The target is Protein yippee-like, from Brassica.

Target sequence: MGRVFIVDLEGQIYSCKHCNTHLTKEQDIMSKSFQCRYGQAYLFNEVVNISTGNEEDRMLMTGLHTVTDIFCVGCGSNVGWKYVTAHDINQKYKEGKSVLELYKIVGPYDSNDLVCQEISRLEI

Starting binder sequence: NLLKKLIEKEYPKFAKKYPNSTMPFFFDKDGNLLYIRLKGMSKKDMKSFWKDMQKIFEKYKGYKQ

Every structure and outcome described here is computed, and none comes from an experiment.

## Variant 1: R37Y

With the starting design as the reference, what does R37Y do in the binder's second strand?

Prediction: It is expected to hurt badly. Binder R37 lies against target E56 and forms a salt bridge with it, whereas the tyrosine variant has no reliable modelled placement on the target. A rigid, uncharged ring probably makes a poor partner for that carboxylate.

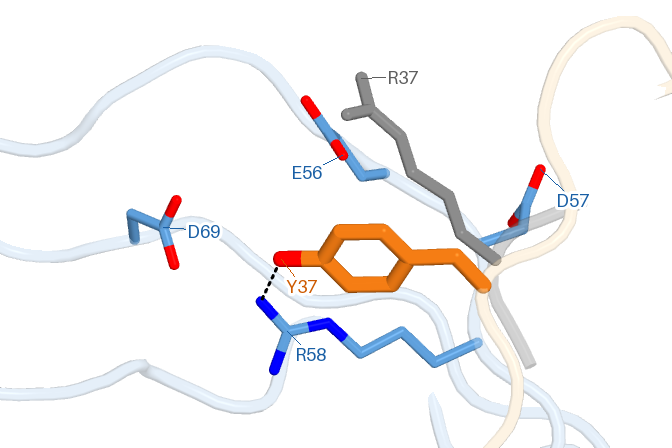
R37Y near target E56, D57 and R58, with the old side chain gray, the new one orange and target residues blue. Dashes in these pictures mark polar contacts in a single prediction; the text counts only contacts that most of the models share.

## Variant 2: D28R+K29R

What happens with D28R+K29R, in the binder's first strand and the adjoining loop?

Prediction: This is expected to be a much weaker binder. In the reference, binder D28 rests on target R37, and binder K29 only grazes it. The variant cannot be positioned with confidence. Arginines facing another arginine may be repelled, though neither mutation is tested alone.

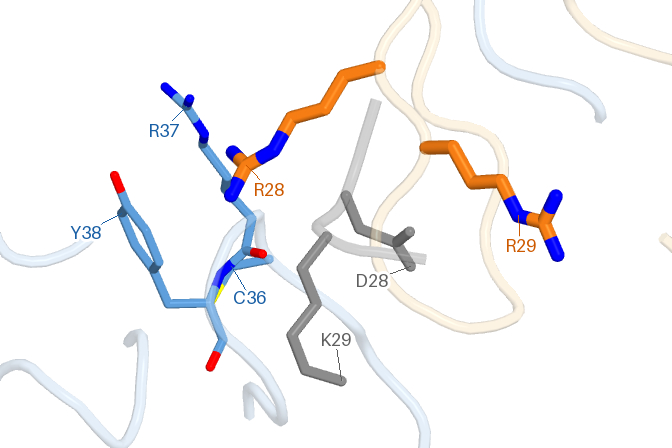
D28R+K29R laid onto the reference pose, near target C36, R37 and Y38.

## Variant 3: Y35F+L38M

How does the binder take Y35F+L38M, in and just after its second strand?

Prediction: The pair is expected to hurt. Binder F35 lies on target R58 and L60, as the tyrosine does. Binder M38 keeps the leucine's backbone hydrogen bond to target D57 and its packing on D57 and M59, while also reaching target R58 and L64. These contacts do not explain the loss: touching more residues need not mean fitting better.

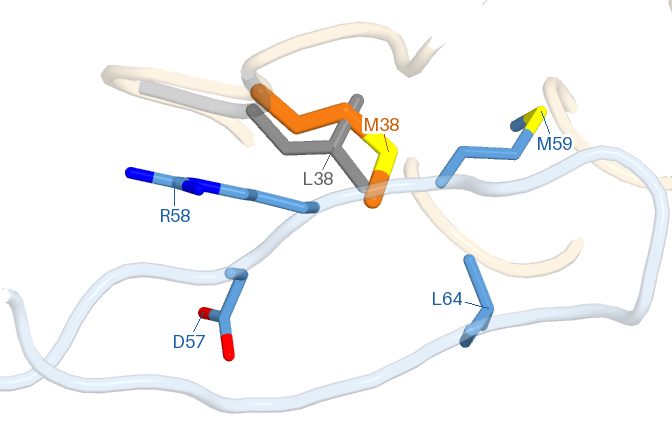
L38M beside target D57, R58, M59 and L64.

## Variant 4: Y35P+I36Y

What follows from Y35P+I36Y, at neighboring positions in the binder's second strand?

Prediction: The combination is predicted to be very harmful. Binder Y35 covers target R58 and L60, while binder I36 packs against target M59 and hydrogen-bonds to it backbone to backbone. No dependable arrangement emerges for the variant. Proline may distort the strand, and tyrosine may be too bulky for the isoleucine's place.

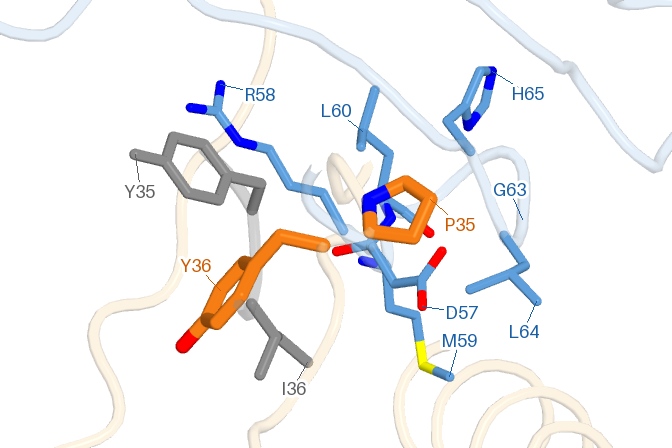
Y35P+I36Y overlaid on the reference pose, near target R58, M59 and L60.

## Variant 5: L33M+R37Q

What is the effect of L33M+R37Q, in a binder loop and the strand after it?

Prediction: The pair is predicted to be harmless, with no clear gain, so the reference stays. Binder L33 brushes target M61, and methionine brushes both M59 and M61. Binder Q37 replaces the salt bridge to target E56 with a hydrogen bond. Set beside R37Y, this suggests that a flexible hydrogen-bond donor can serve here without a charge.

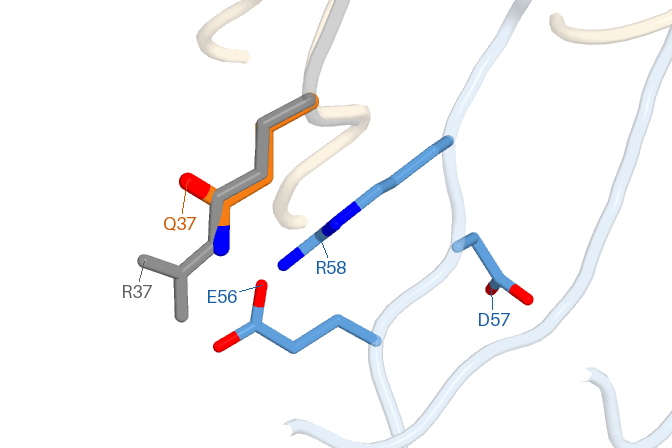
R37Q beside target E56, D57 and R58.

## Variant 6: R37M+L38H

How does R37M+L38H fare, where the binder's second strand turns into a loop?

Prediction: A much weaker binder is expected. The reference holds target E56 through binder R37, and target D57 and M59 through binder L38. The variant's position is uncertain. Methionine cannot donate a hydrogen bond as arginine and glutamine can, and histidine is more polar than leucine, so either could be responsible.

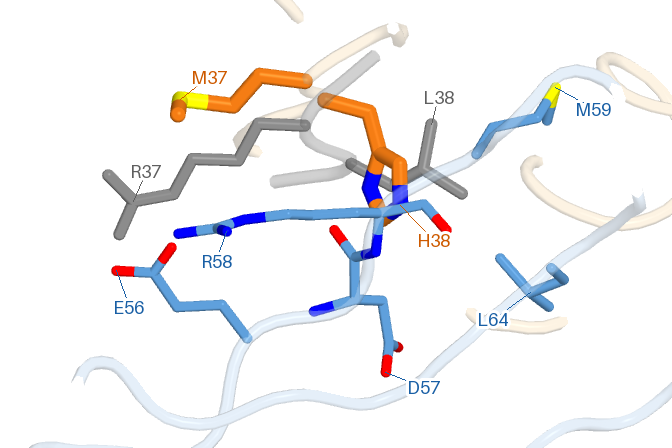
R37M+L38H near target E56, D57, M59 and L64.

## Variant 7: L34I+L38H

What about L34I+L38H, at either end of the binder's second strand?

Prediction: These mutations are expected to hurt severely. Binder L34 lies across target Q35, C36 and R37, and binder L38 meets target D57 and M59. With both replaced, no trustworthy complex emerges. Histidine at 38 is shared with the previous variant, which casts suspicion on it without isolating its effect.

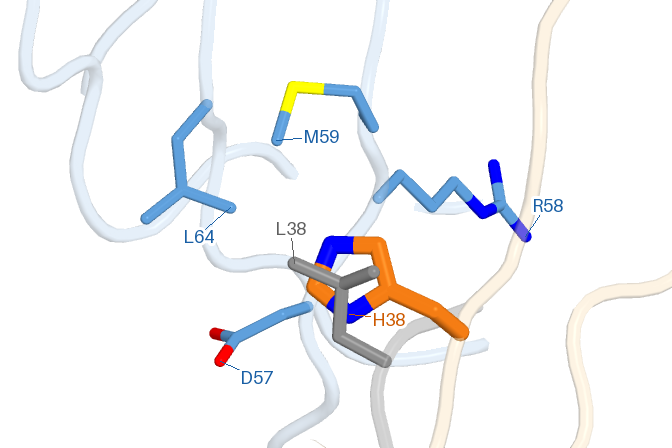
L38H beside target D57, R58, M59 and L64.

## Variant 8: L3F+D28E

What does L3F+D28E do in the binder's first helix and first strand?

Prediction: It is predicted to be strongly harmful. Binder L3 only skims target M61, while binder D28 sits against target R37. The variant has no well-defined placement. Glutamate keeps the negative charge, so its extra length may be the problem, or else the bulk of the phenylalanine.

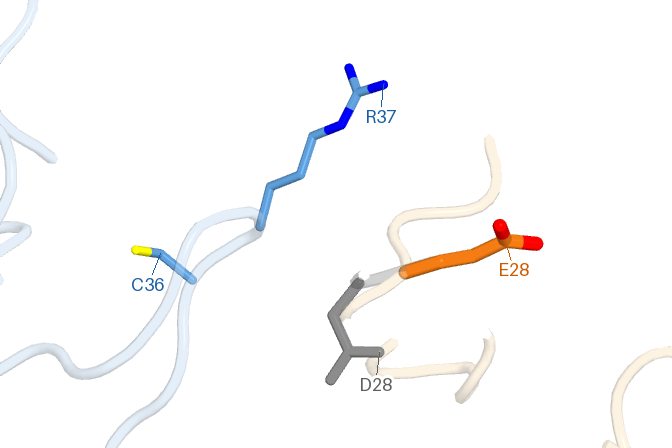
D28E laid onto the reference pose, near target C36 and R37.

## Variant 9: W50Y+F57I

How does the binder respond to W50Y+F57I, both in its second helix?

Prediction: The variant is expected to be a weaker binder. Binder W50 spans target M59, G63 and M61, whereas tyrosine no longer reaches M61. Binder I57 still meets target M61, as phenylalanine does, and binder L33 now packs there too. The smaller side chains may cover this methionine-rich surface less fully.

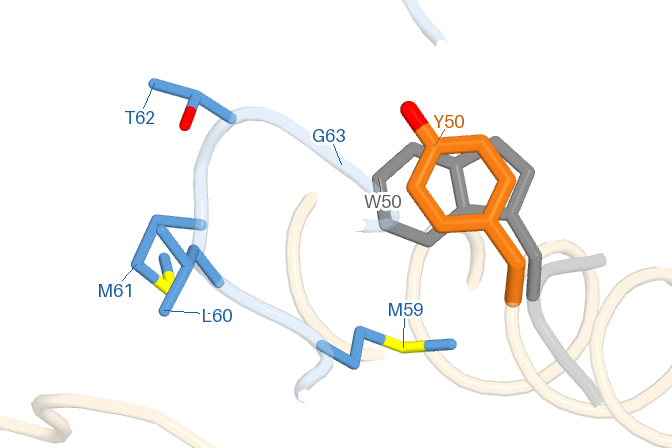
W50Y beside the target stretch from M59 to G63.

## Variant 10: F27Y+Q65N

What comes of F27Y+Q65N, in the binder's first strand and at its C-terminus?

Prediction: The pair is expected to help, and both mutations enter the reference. Binder position 27 only grazes target R37 with either ring, and neither glutamine nor asparagine at 65 holds a steady target contact. The contacts leave the gain unexplained, and neither mutation can be credited alone.

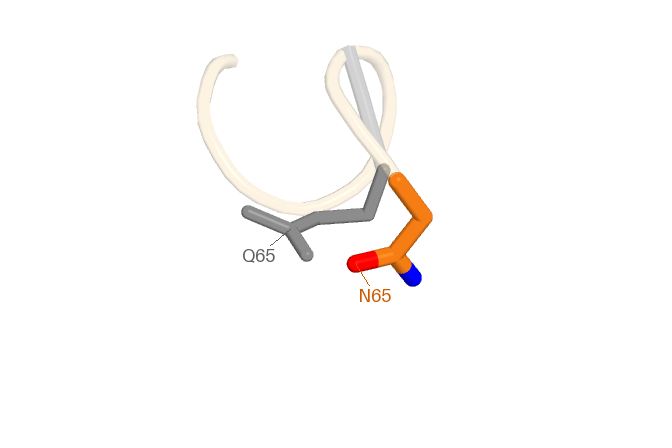
Q65N, with no target residue close enough to be drawn.

## Variant 11: D28E+L38A

How does D28E+L38A, in the binder's first strand and a loop, compare with the new reference?

Prediction: It is expected to hurt greatly. Binder D28 rests on target R37 and binder L38 on target D57 and M59, but the variant cannot be reliably placed. Alanine probably leaves a gap where leucine packs, though D28E has already appeared in another large loss.

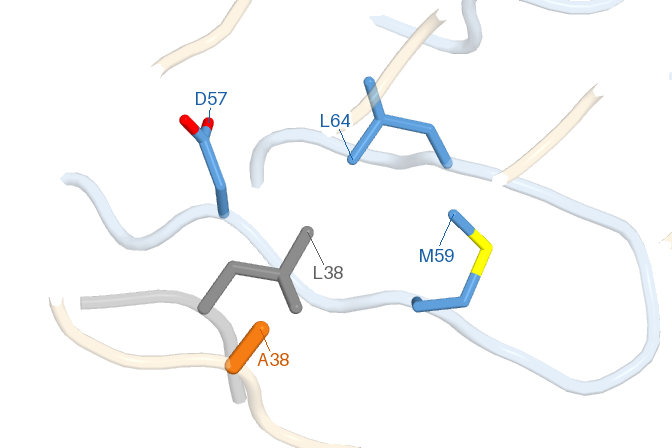
L38A near target D57, M59 and L64.

## Variant 12: I36R

What does I36R do in the middle of the binder's second strand?

Prediction: This mutation is predicted to be very harmful. Binder I36 both packs on target M59 and pairs with its backbone, while the arginine variant settles into no convincing complex. Together with the earlier variant containing I36Y, this suggests that a compact, nonpolar side chain suits the space beside the methionine.

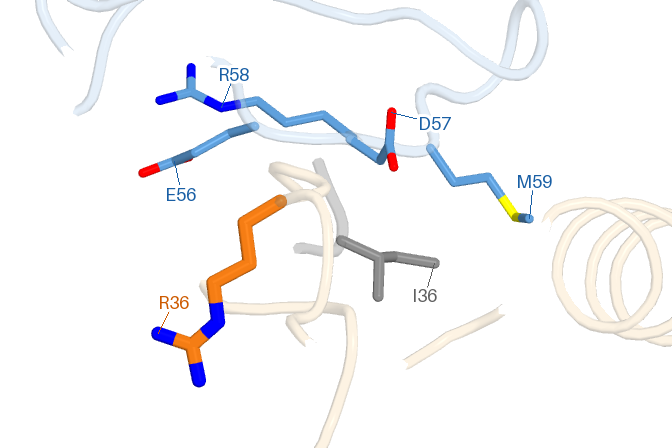
I36R overlaid on the reference pose, near target E56, D57, R58 and M59.

## Variant 13: K29I+M46K

What happens with K29I+M46K, in a binder loop and the second helix?

Prediction: This is expected to be a stronger binder, and it becomes the reference. Binder I29 keeps the backbone hydrogen bond that K29 by now makes with target R37, and adds packing on target Y38. Binder M46 touches target D57 and L64, while lysine gives up L64 here and forms a salt bridge with D57. Either the nonpolar contact or the charge pair could account for the gain.

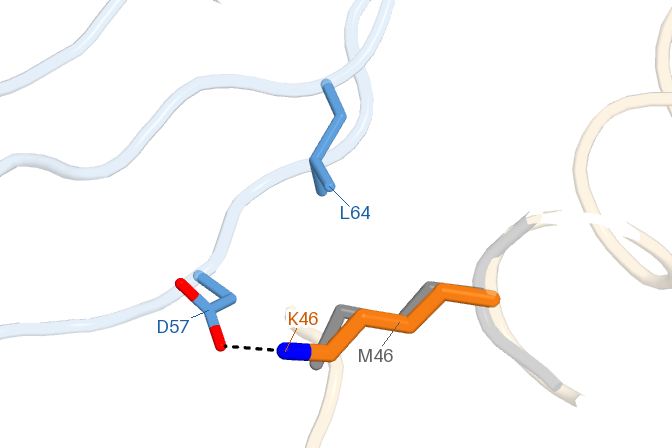
M46K beside target D57 and L64.

## Variant 14: D28S+W50F

How does D28S+W50F fare, in the binder's first strand and second helix?

Prediction: The pair is expected to hurt considerably. Binder D28 meets target R37, and binder W50 covers target M59, M61 and G63. Where the variant would sit is unclear. Serine removes a negative charge near the arginine and phenylalanine offers less surface than tryptophan, and both may contribute.

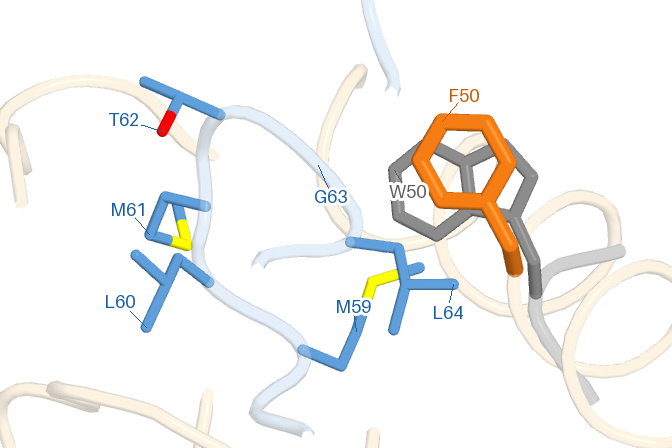
W50F near target M59, M61, G63 and L64.

## Variant 15: D28E+R37F

What is the effect of D28E+R37F, one mutation in each binder strand?

Prediction: The result is expected to be a far weaker binder. Binder D28 lies on target R37, while binder R37 bridges to target E56 despite the like charge of target R58 nearby. The variant yields no credible placement. Phenylalanine would remove that repulsion but offers E56 no polar partner, and D28E remains suspect too.

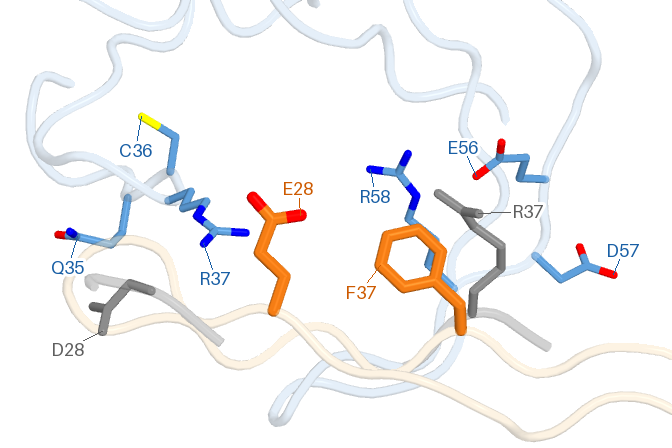
D28E+R37F laid onto the reference pose, near target C36, R37, E56 and R58.

## Variant 16: L34I

What does L34I do by itself in the binder's second strand?

Prediction: It is predicted to be harmful. Leucine touches target Q35, C36 and R37, whereas isoleucine keeps C36 and R37 but loses Q35. The side chains are equal in size, so branching closer to the backbone probably shortens the reach. The loss is milder than with L34I+L38H, which again implicates the histidine.

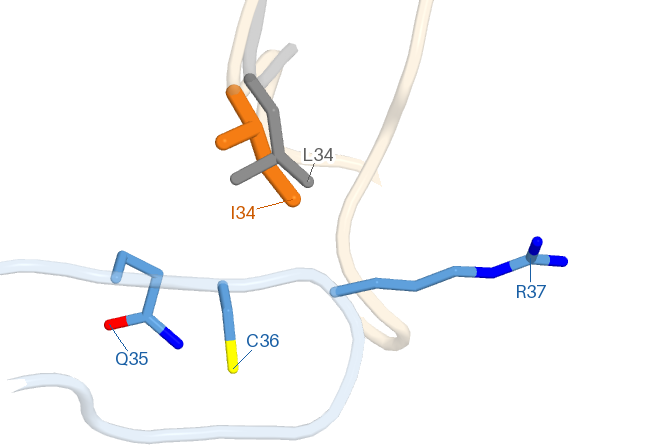
L34I beside target Q35, C36 and R37.

## Variant 17: L6E

How does the binder take L6E, in its first helix?

Prediction: The mutation is predicted to be helpful, and it joins the reference. Neither leucine nor glutamate here touches the target steadily. New contacts appear instead in the binder's tail: Y63 packs on target Q35, the backbone of K64 hydrogen-bonds to target K94, and N65 rests on target F34. The effect seems indirect, and the contacts do not show how it reaches the tail.

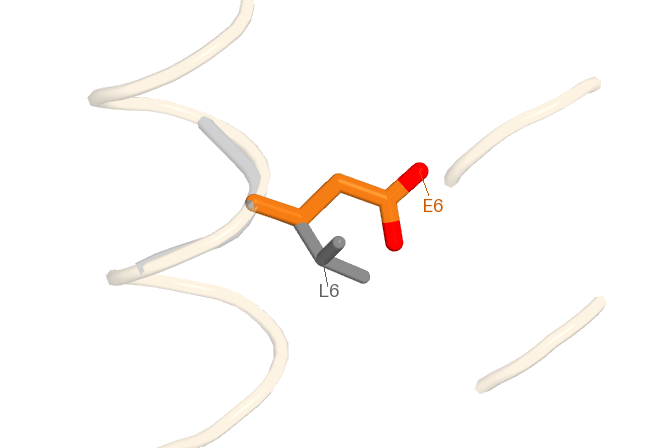
L6E, with no target residue near enough to appear.

## Variant 18: W50E+Y60D

What follows from W50E+Y60D, in the binder's second helix and the loop after it?

Prediction: A weaker binder is expected. Binder W50 now packs on target M59 and G63, while glutamate keeps M59, loses G63 and hydrogen-bonds to the backbone of target L64. Binder position 60 only brushes target M61 either way, and binder F57 gains contact with target L60. These additions apparently cannot make up for replacing aromatic rings with acids beside a largely nonpolar patch.

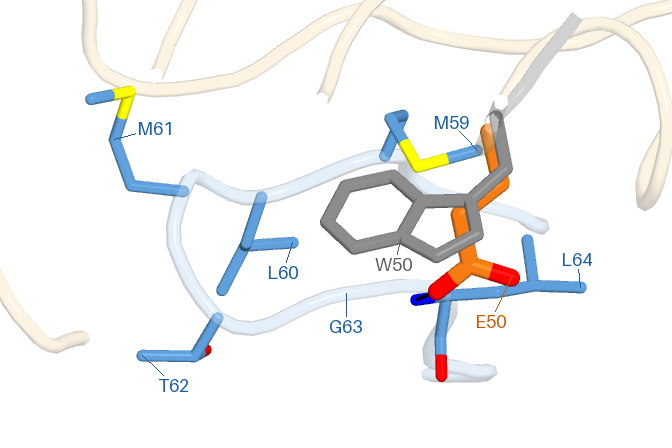
W50E beside the target stretch from M59 to L64.

## Variant 19: D28M+Y63L

What does D28M+Y63L do in the binder's first strand and tail?

Prediction: The pair is expected to hurt badly. Binder D28 leans on target R37 and binder Y63 on target Q35, while the variant's placement is unresolved. Losing the acid beside the arginine may matter, as may losing the ring against the glutamine.

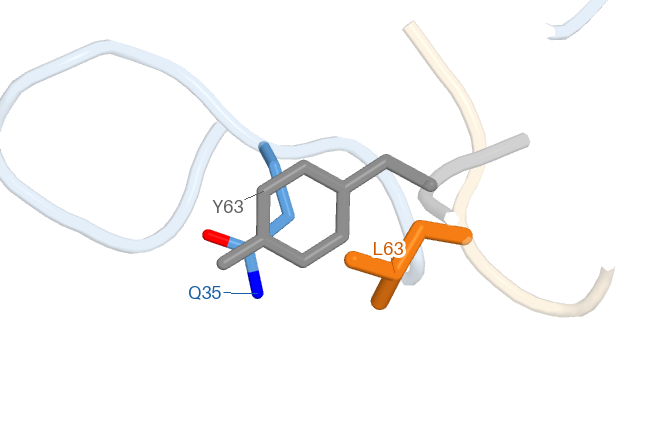
Y63L beside target Q35.

## The resulting design

The best design overall is variant 17, which carries L6E+F27Y+K29I+M46K+Q65N. It is expected to be a much stronger binder than the start, and its interface is modelled with confidence.

Final sequence: NLLKKEIEKEYPKFAKKYPNSTMPFFYDIDGNLLYIRLKGMSKKDKKSFWKDMQKIFEKYKGYKN

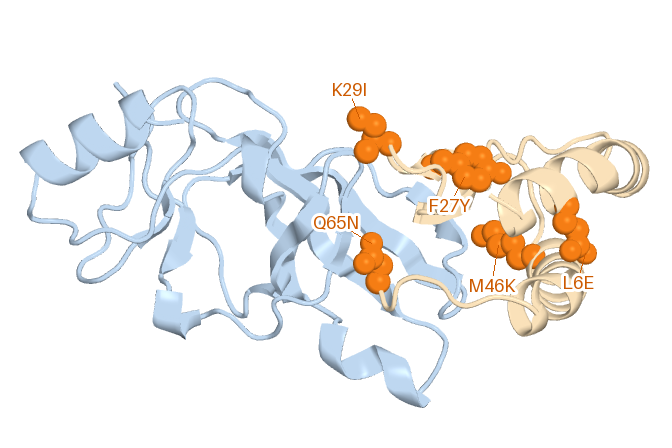
The whole final complex, with the target pale blue, the binder pale orange and side chains that differ from the start as orange spheres.

## What the target wants

The predictions favor a binder whose backbone pairs with target M59 and D57 through I36 and L38, with Y35 lying over target R58 and L60. Target M59 is the nonpolar center, met by binder I36, L38, F49, W50 and M53, while binder L3 and F57 cover target M61. Compact aliphatic side chains appear to suit binder positions 36 and 38, and tryptophan position 50.

Around that center, the predictions favor polar partners for the target's acids: arginine or glutamine at binder 37 for target E56, and probably lysine at 46 for target D57. Binder D28 and L34 meet target R37, with leucine reaching target Q35 as well, and binder I29 adds packing on target Y38. The binder's tail, Y63 to N65, extends the interface to target F34, Q35, Y83 and K94.

The clearest mutations to avoid are I36R, R37Y and L34I, each predicted to hurt on its own. Every variant replacing binder D28, L38 or W50 is also expected to be weaker, as is the one with proline at 35. All of those carry a second mutation, so keeping the original residues is prudent, but their individual importance is less certain.